# Minibinder designs against a DUF1849 family protein

The target was a DUF1849 family protein from Alphaproteobacteria.

Target sequence: MKSQYIKTGCVTLLSGMMFFSVVQPGLAGAVVAHRAFYEMTIGEMNKNSSVLSVSGRSAYSVERDCDGWRSVEDYVIEFGGAGGNVQRILSHFESWEADAGDKYSFDIEEKSTFEGDKQFGGFAQMTEQGGDAVFTNELNDKIVLPSDTYFPMQHVEEIIESANAGTRIIAASVFTGAEPEDALMTTNTVIGGWRSSAAPNSFGGFADKGFWPVHVAYFKPLATASEPSYEINFSLQSNGVVRDYEIDYGEFSIKANLLNIEDVSLPVCN

Starting binder, 70 residues: SVRARLKFLARQLLKSDDEEDKEAIYNYMIALLDENFTEEEEEEKEIIEELLEKIYNDYSYFFFILYYFL

Computed backbone of the complex, before any changes:
């Protein structure tokens, strides 16, 4: 019984991690291209948690393309449960997002101990009236995108712009892709005040003088659930680098702390 | 749903230790109530507003009552 619950809960919950593209430089000089590596451990857990331990690593890169952003997120995570069950999940997520915020493409591959292998890919487009997304393996299944939909980089840029303007709370729809049922989410974001805190020396040129604590709640569209599907809390530098983040699934949370950050190549645009 | 959004925001209101953040969250929640509750729901809306005001004024025990009510 516990092993089946762990399989289902763990895989569904990891979809939220794929959608977390908080580290993304905009086309303005405020956000920078980079590659960041995180160590993942268990955060909080309640008495009823089927997950008792988390051990993992993730790598997130965001690089300039001449007209947009190319992102890659890789992670490997092991979840330990009460019955001694271990689920291991490997994920590879790629995306491209146009600077104009009107085009987005994605591809994800997941390998799971208990749920097997999954692959999803697709593309989305936005206009002033709204948009749509299609999955390449089910072209007949369009997802309608509300006119307030952001792709992941646009969403991060909106958070930074709002923080700089002193706005504390924003609402948006976000389309990240991945599984069709989790690809489009509505969100509320609470932006805390700037915290003066020097980055560790290991950040090098990516260091900032502080960060905003940011809290994002994710809700399935049209759902009547009394709680968010999950929440992501992160420490966001003004240049888009995330110092740490936490994904809160309710029963337990996953904490991720930055291990290392590297430069990435810049494109040659002729 | 509106109720799920209010639960999230109430947790953020309770956790906040910055007066400007608290005021922003409180005002946003009031606006959500005004935009999403009908005249037929006015009594329920008034109860929620009263509980929110108590939480905003640091009577944090009312958070559990609000959370249950939502």
């Amino acid at each position: 019984m516990k092993s089946q619950y762990i399989k289902t809960g763990c895989v569904t919950l990891l979809s939220g991690m794929m959608f977390f593209s908080v580290v993304q430089p905009g086309l303005a000089g405020a956000v920078v291209a980079h590659r960041a590596f995180y160590e993942m451990t268990i955060g909080e857990m309640n008495k009823n948690s089927s997950v008792l331990s988390v051990s993992g690593r993730s790598a997130y890169s965001v690089e300039r393309d001449c007209d947009g952003w190319r992102s890659v997120e890789d992670y490997v995570i092991e979840f330990g449960g009460a019955g001694g069950n271990v689920q291991r999940i490997l994920s590879h997520f790629e995306s491209w997002e146009a600077d104009a915020g009107d085009k987005y493409s994605f591809d994800i591959e997941e390998k799971s101990t208990f749920e097997g292998d999954k692959q999803f890919g697709g593309f989305a487009q936005m206009t002033e009236q709204g948009g749509d997304a299609v999955f390449t393996n089910e072209l007949n299944d369009k997802i309608v995108l509300p006119s307030d939909t952001y792709f992941p980089m646009q969403h991060v840029e909106e958070i930074i712009e709002s923080a700089n303007a002193g706005t504390r709370i924003i609402a948006a729809s976000v389309f990240t892709g991945a599984e069709p049922e989790d690809a489009l989410m509505t969100t509320n974001t609470v932006i805390g005040g700037w915290r003066s805190s020097a980055a560790p020396n290991s950040f090098g040129g990516f260091a900032d003088k502080g960060f905003w604590p940011v809290h994002v709640a994710y809700f399935k569209p049209l759902a009547t659930a009394s709680e968010p599907s999950y929440e992501i809390n992160f420490s966001l530098q003004s240049n888009g680098v995330v110092r740490d983040y936490e994904i809160d699934y309710g029963e337990f949370s996953i904490k991720a702390n930055l291990l290392n950050i590297e430069d990435v190549s810049l494109p040659v645009c002729n | 749903s509106v109720r799920a959004r209010l639960k999230f925001l109430a947790r953020q209101l309770l956790k906040s230790d910055d007066e400007e953040d608290k005021e922003a969250i409180y005002n946003y929640m009031i606006a959500l109530l005004d935009e999403n509750f009908t005249e037929e729901e006015e009594e329920e809306k008034e109860i929620i507003e009263e509980l929110l005001e108590k939480i905003y004024n640091d009577y944090s025990y009312f958070f559990f009552i609000l959370y249950y009510f939502l």

All structures and binding effects described here were predicted by computation, and none was measured.

## The charged contacts and their neighbors

Design 1 introduced K7E and I25V into the starting binder, the initial reference, and the predicted effect was strongly negative. Binder K7, in helix 1, had formed a salt bridge with target E227, while I25, in helix 2, had rested against target I169. The variant could not be placed reliably on the target. Glutamate would be expected to repel E227, and valine has less reach than isoleucine, so either change could have contributed.

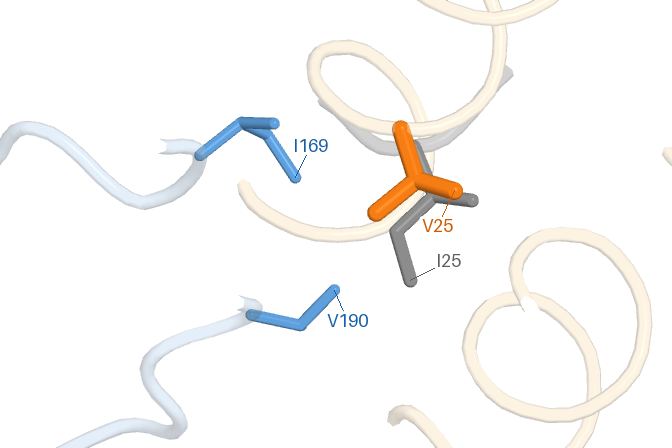
I25V near target I169 and V190, with the old side chain in gray, the new one in orange and target residues in blue. Each close-up shows one of several predicted models, with close polar atoms joined by dashes; the text goes by what most predictions agree on, which may be fewer bonds.

Design 2 combined K7H, D17E, E20F and A24R, and computed binding went down sharply. In the reference, binder E20 paired with target R168 and A24 lay against that same arginine; D17, in a loop, had no lasting contact. No dependable binding mode emerged. Plausibly, phenylalanine and a mostly neutral histidine gave up the charge pairing at positions 20 and 7, while R24 brought a like charge toward R168.

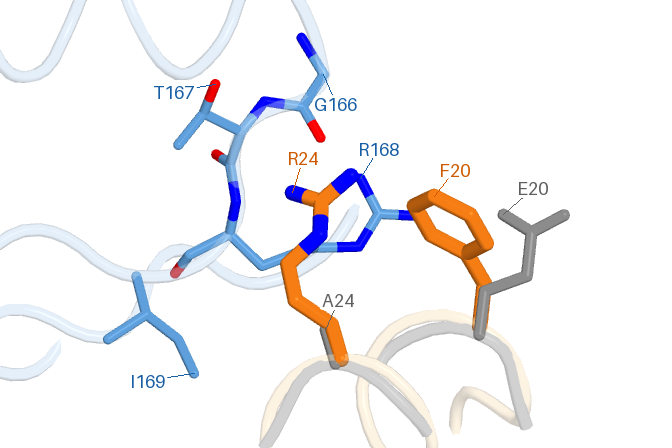
A24R and E20F, overlaid on the reference pose, near target T167, R168 and I169.

With D17N and A24I, design 3 was predicted to diminish binding greatly. Of these binder positions, only 24 had steadily touched the target, at R168, and the new complex was too uncertain to read. A branched side chain may have fitted less easily than alanine, although removing the loop's negative charge could also have mattered.

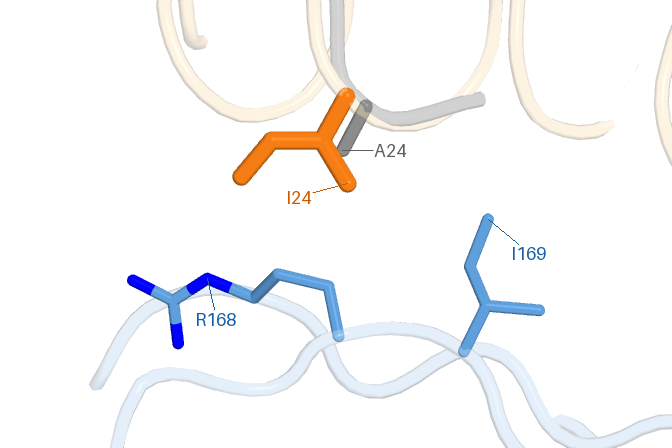
A24I beside target R168 and I169.

Design 4 carried R11M and E20D, with a large negative predicted effect. The binder's R11 had made a salt bridge to target E231, as E20 had to target R168. Methionine cannot supply that charge, and aspartate holds its own on a shorter arm. These were possible explanations only, since the variant's position on the target was unresolved.

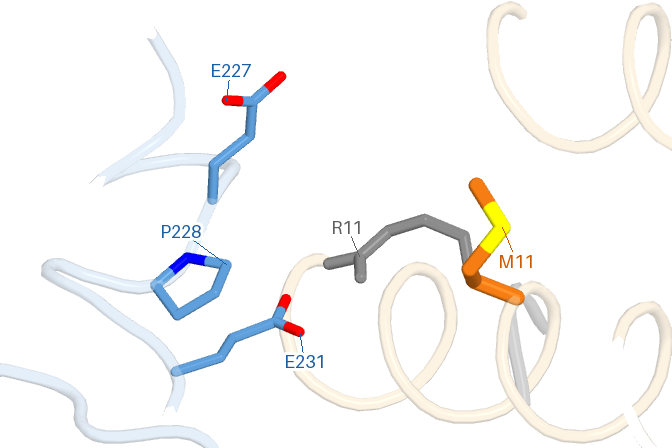
R11M with target E227, P228 and E231.

Computed binding fell steeply for design 5, R11H with Y28L, which had no trustworthy placement. Histidine was probably a poor substitute for the long, charged arginine facing target E231. Binder Y28, in helix 2, had touched target I169 and hydrogen-bonded to target N188; leucine kept the hydrophobic character but had neither ring nor hydroxyl.

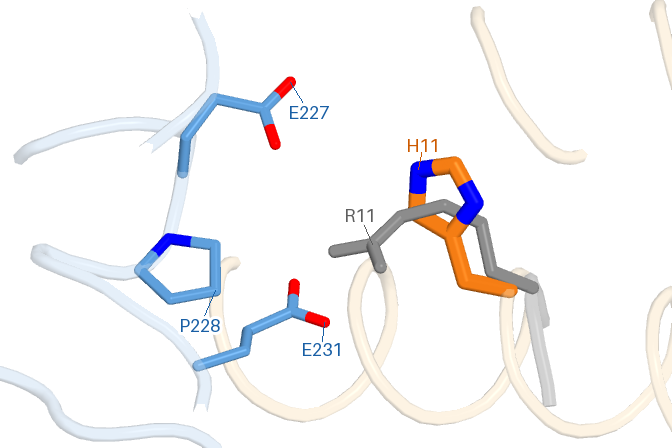
R11H, superimposed on the reference pose, near target E227, P228 and E231.

## The start of helix 1

Design 6 paired R5G with Y28L and was predicted to diminish binding severely. Binder R5 had hydrogen-bonded to target T186 and N188 and leaned against N188 and F219. Glycine offers no side chain for this and tends to loosen helices. The binding mode was again uncertain, and because Y28L was present too, the cost of R5G could not be separated out.

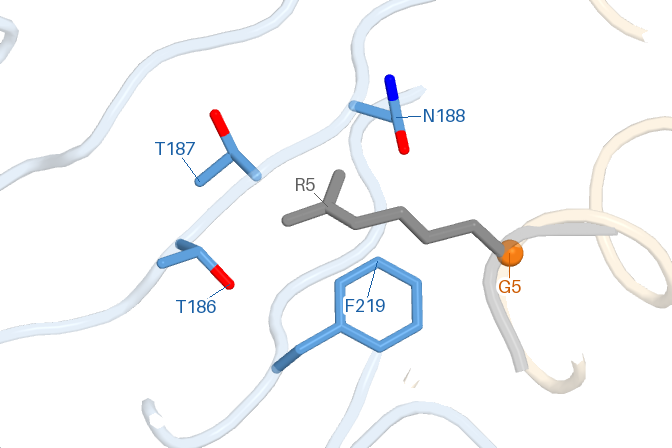
R5G, placed on the reference pose, with target T186, N188 and F219.

For design 7, S1M and K7R, the predicted effect was positive. At the binder's N-terminus, a serine hydrogen bond to the backbone of target A225 gave way to methionine contact with target P221. R7 exchanged the lysine's salt bridge to target E227 for contact with target S226 and a hydrogen bond to its backbone. Elsewhere, binder R11 picked up E227, D18 paired with target R168, and I25 reached target V190. Added nonpolar contact and arginine's wider hydrogen-bonding options may both have helped. This design became the reference.

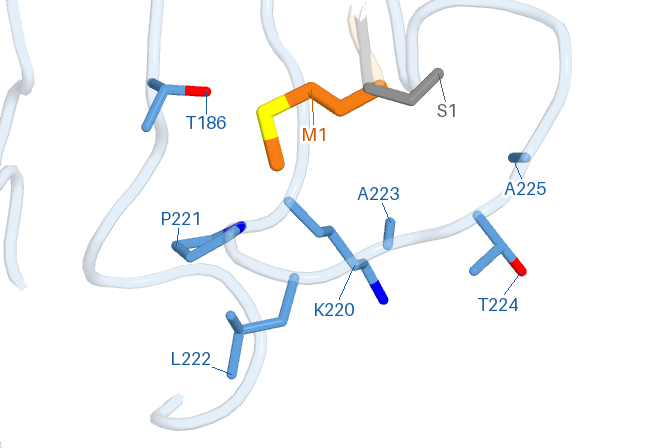
S1M near target T186, P221, A223 and A225.

Design 8 made four changes, A4Y, R5S, R7E and Y28H, and computed binding went far down, leaving no credible complex. Binder A4 had been tucked against target F219, S226 and E227, where tyrosine might not fit. S5 had little reach toward target F219, E7 put an acid near target E227, and H28 offered target I169 a smaller, more polar ring. No single cause could be identified.

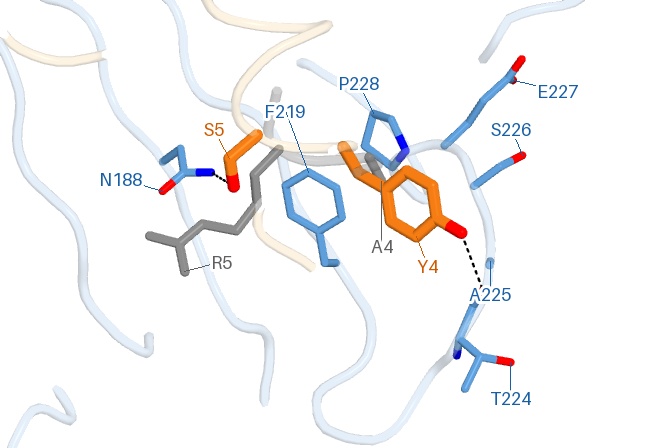
A4Y and R5S among target N188, F219, S226 and E227.

Design 9, R5Q with A24I, was predicted to diminish binding. Binder Q5 retained the arginine's hydrogen bond and contact with target N188 but did not reach F219. I24 still touched target R168, so there was some room for it. However, binder M1 lost target P221, A4 lost target E227, and D18 lost its salt bridge to R168. These scattered losses suggested a shift in how the binder sat, which either change could have caused.

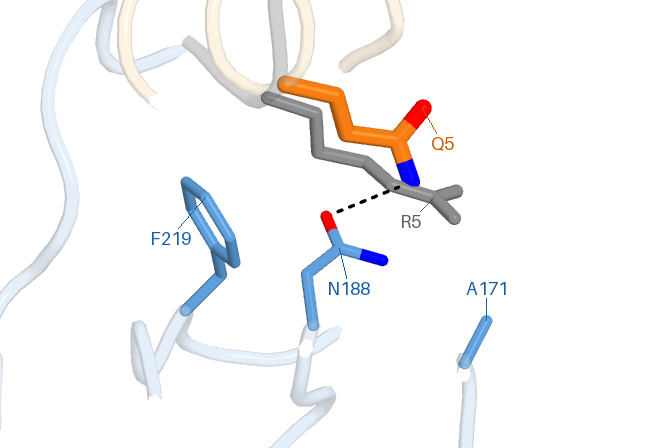
R5Q with target A171, N188 and F219.

## The face against the target's strands

Design 10 put L9F and Q12V into helix 1, and computed binding stayed about level. Binder L9 had only grazed target V190, whereas F9 spread across I169, N188 and V190. V12 kept the glutamine's contacts with target V190 and H215. Binder F8 also gained target V216 and D21 paired with target R195, but the M1 contact with target P221, the D18 bridge to R168 and the I25 contact with I169 disappeared. Gains and losses apparently balanced, and design 7 remained the reference.

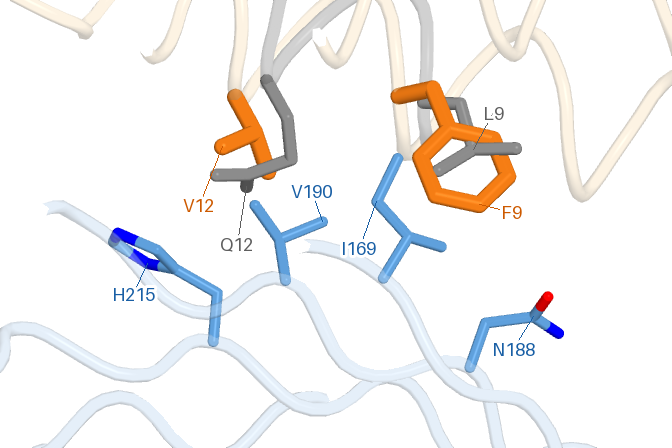
Q12V and L9F over target I169, N188, V190 and H215.

The predicted effect of design 11, L9E and Y28Q, was heavily negative. Both binder positions had faced hydrophobic strand residues, target V190 and I169 respectively. The variant had no well-defined pose, but covering such a surface with a carboxylate and an amide would probably be costly, since both must shed water.

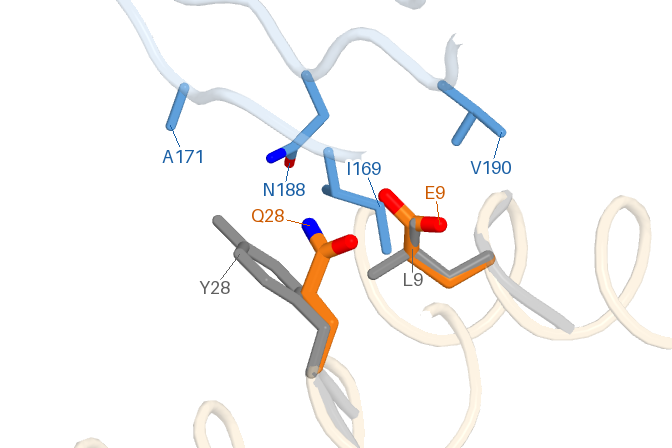
Y28Q and L9E, overlaid on the reference pose, near target I169, N188 and V190.

Design 12 changed helix 2 with D21Y and I25M, and was predicted to diminish binding drastically. Binder D21 had formed a salt bridge with target R168 and a hydrogen bond to the backbone of G193, while I25 had covered target I169 and V190. The new placement was unreliable. Tyrosine may have been too bulky here, or flexible methionine may have fitted the strands less well than isoleucine.

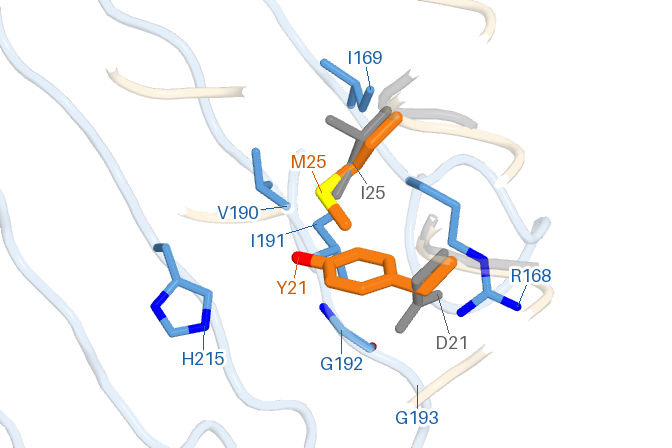
D21Y and I25M near target R168, I169, V190 and G193.

In design 13, A4I and F8V, computed binding dropped a long way and no convincing pose remained. Binder F8 had lain centrally against target N188, V190, H215, A217 and E231, a spread that valine could hardly cover. Isoleucine, meanwhile, added bulk where A4 sat close to target F219. A gap, crowding or both could have been responsible.

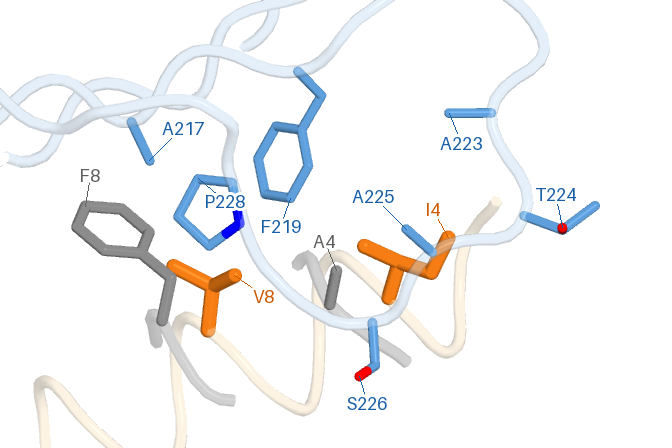
F8V and A4I with target A217, F219, S226 and P228.

Design 14 combined R5Q with D21E and was predicted to boost binding greatly. Binder Q5 lay against target N188 and F219, without the arginine's hydrogen bond. E21 gave up the aspartate's links to target R168 and G193 and settled against V190. Binder M1 gained target T186, while I25 lost target I169 and Y28 lost its hydrogen bond to N188.

These contacts did not readily explain so large a gain. Since R5Q had also appeared in design 9, the contrast pointed to its partner change: D21E may have helped, A24I may have hurt, or both. Design 14 became the reference.

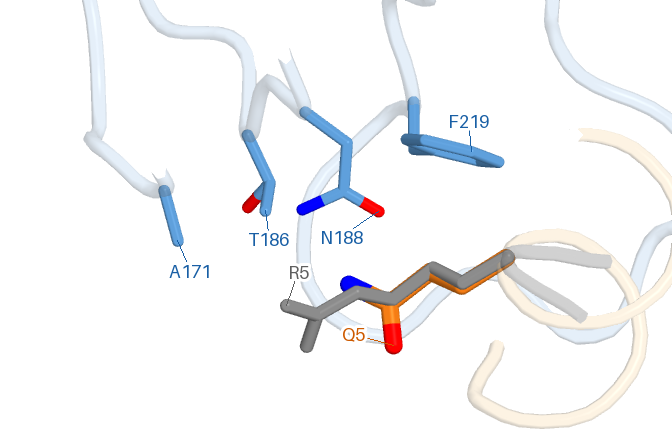
R5Q beside target A171, T186, N188 and F219.

## Aromatic contacts and the periphery

Design 15 carried Y28S and Y67F, and its predicted effect was negative. Binder S28 still touched target I169, though with a much smaller side chain. In helix 4, Y67 had rested against target E227 and hydrogen-bonded to it; F67, lacking the hydroxyl, merely brushed it. Both reduced coverage and the missing hydrogen bond were plausible costs.

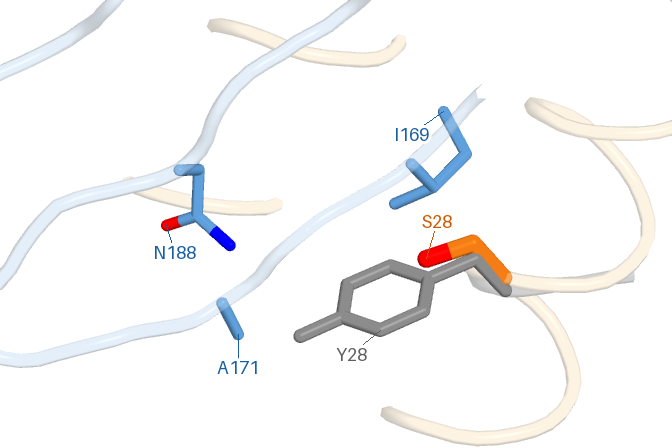
Y28S with target I169, A171 and N188.

With L9F, A31K, F37Y and E40G in design 16, computed binding went up. Binder F9 again extended leucine's marginal contact with target V190 across I169, N188 and V190, while Q5 lost its close fit against N188. Binder positions 31, in helix 2, and 37 and 40, in a loop, had no persistent target contact before or after. The larger ring was the most direct explanation, but L9F had brought no net gain alongside Q12V, and the other changes could have acted through the fold. All four were carried into the new reference.

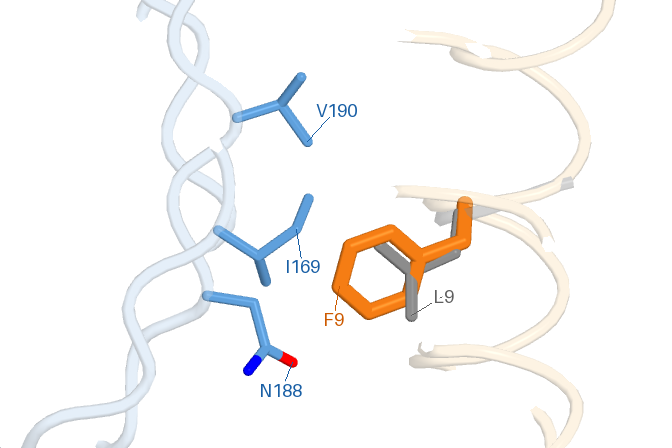
L9F against target I169, N188 and V190.

Design 17, Y59F and L66F, was predicted to diminish binding. Binder position 59, in a loop, stayed off the target, and F66 in helix 4 made only a glancing contact with target E227 where leucine had made no steady one. Binder R7 gained contact with E227 but lost its hydrogen bond to target S226, and Y67 lost its hydrogen bond to E227. The added ring may have disturbed this polar cluster, though Y59F could have contributed indirectly.

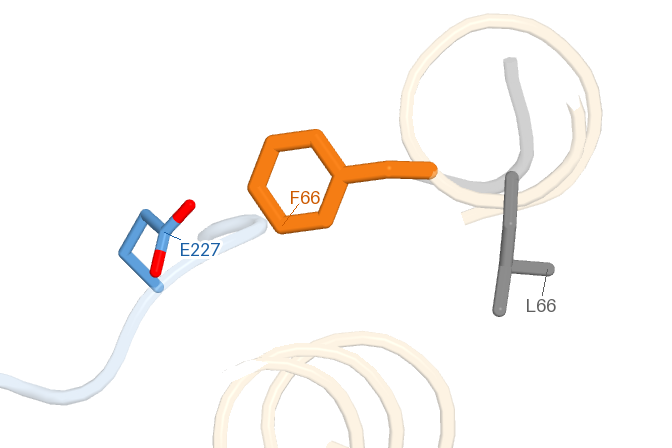
L66F near target E227.

## The interface as a whole

Design 16 was the best overall, carrying S1M, R5Q, K7R, L9F, D21E, A31K, F37Y and E40G. Its predicted binding was far better than the starting binder's, and its interface was modelled with confidence. In this final model, binder Q5 did hydrogen-bond to target N188, and R7 formed a salt bridge with target E227.

Final binder: MVRAQLRFFARQLLKSDDEEEKEAIYNYMIKLLDENYTEGEEEEKEIIEELLEKIYNDYSYFFFILYYFL

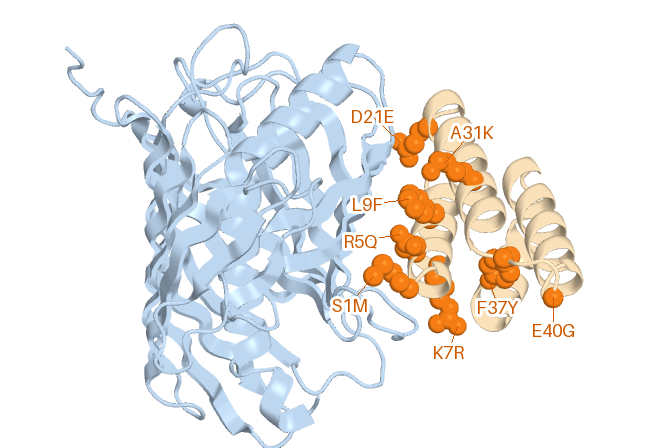
The final complex, with the target in pale blue, the binder in pale orange and side chains that differ from the start as orange spheres.

The predictions favored a binder that covered the target's strand surface around I169, N188, V190, H215 and A217 with large, mostly hydrophobic side chains: F8, F9, I25 and Y28, flanked by Q12 and E21. Near target F219, they favored a small alanine at binder position 4, glutamine at 5 when accompanied by E21, and a terminal methionine reaching target T186 and P221.

Around this center, the predictions favored complementary charges. Binder R7 and R11 met the acidic E227 and E231 side of the target, supported by the Y67 hydroxyl, while binder D18 and E20 met target R168, with a small A24 alongside.

Changes to avoid, by these predictions, included losing the positive charge at binder position 7 or 11, adding bulk at 4, 24 or 66, shrinking the rings at 8 or 28, and putting an acid at 9. Every design changed several residues at once, so these preferences remained inferences from combinations.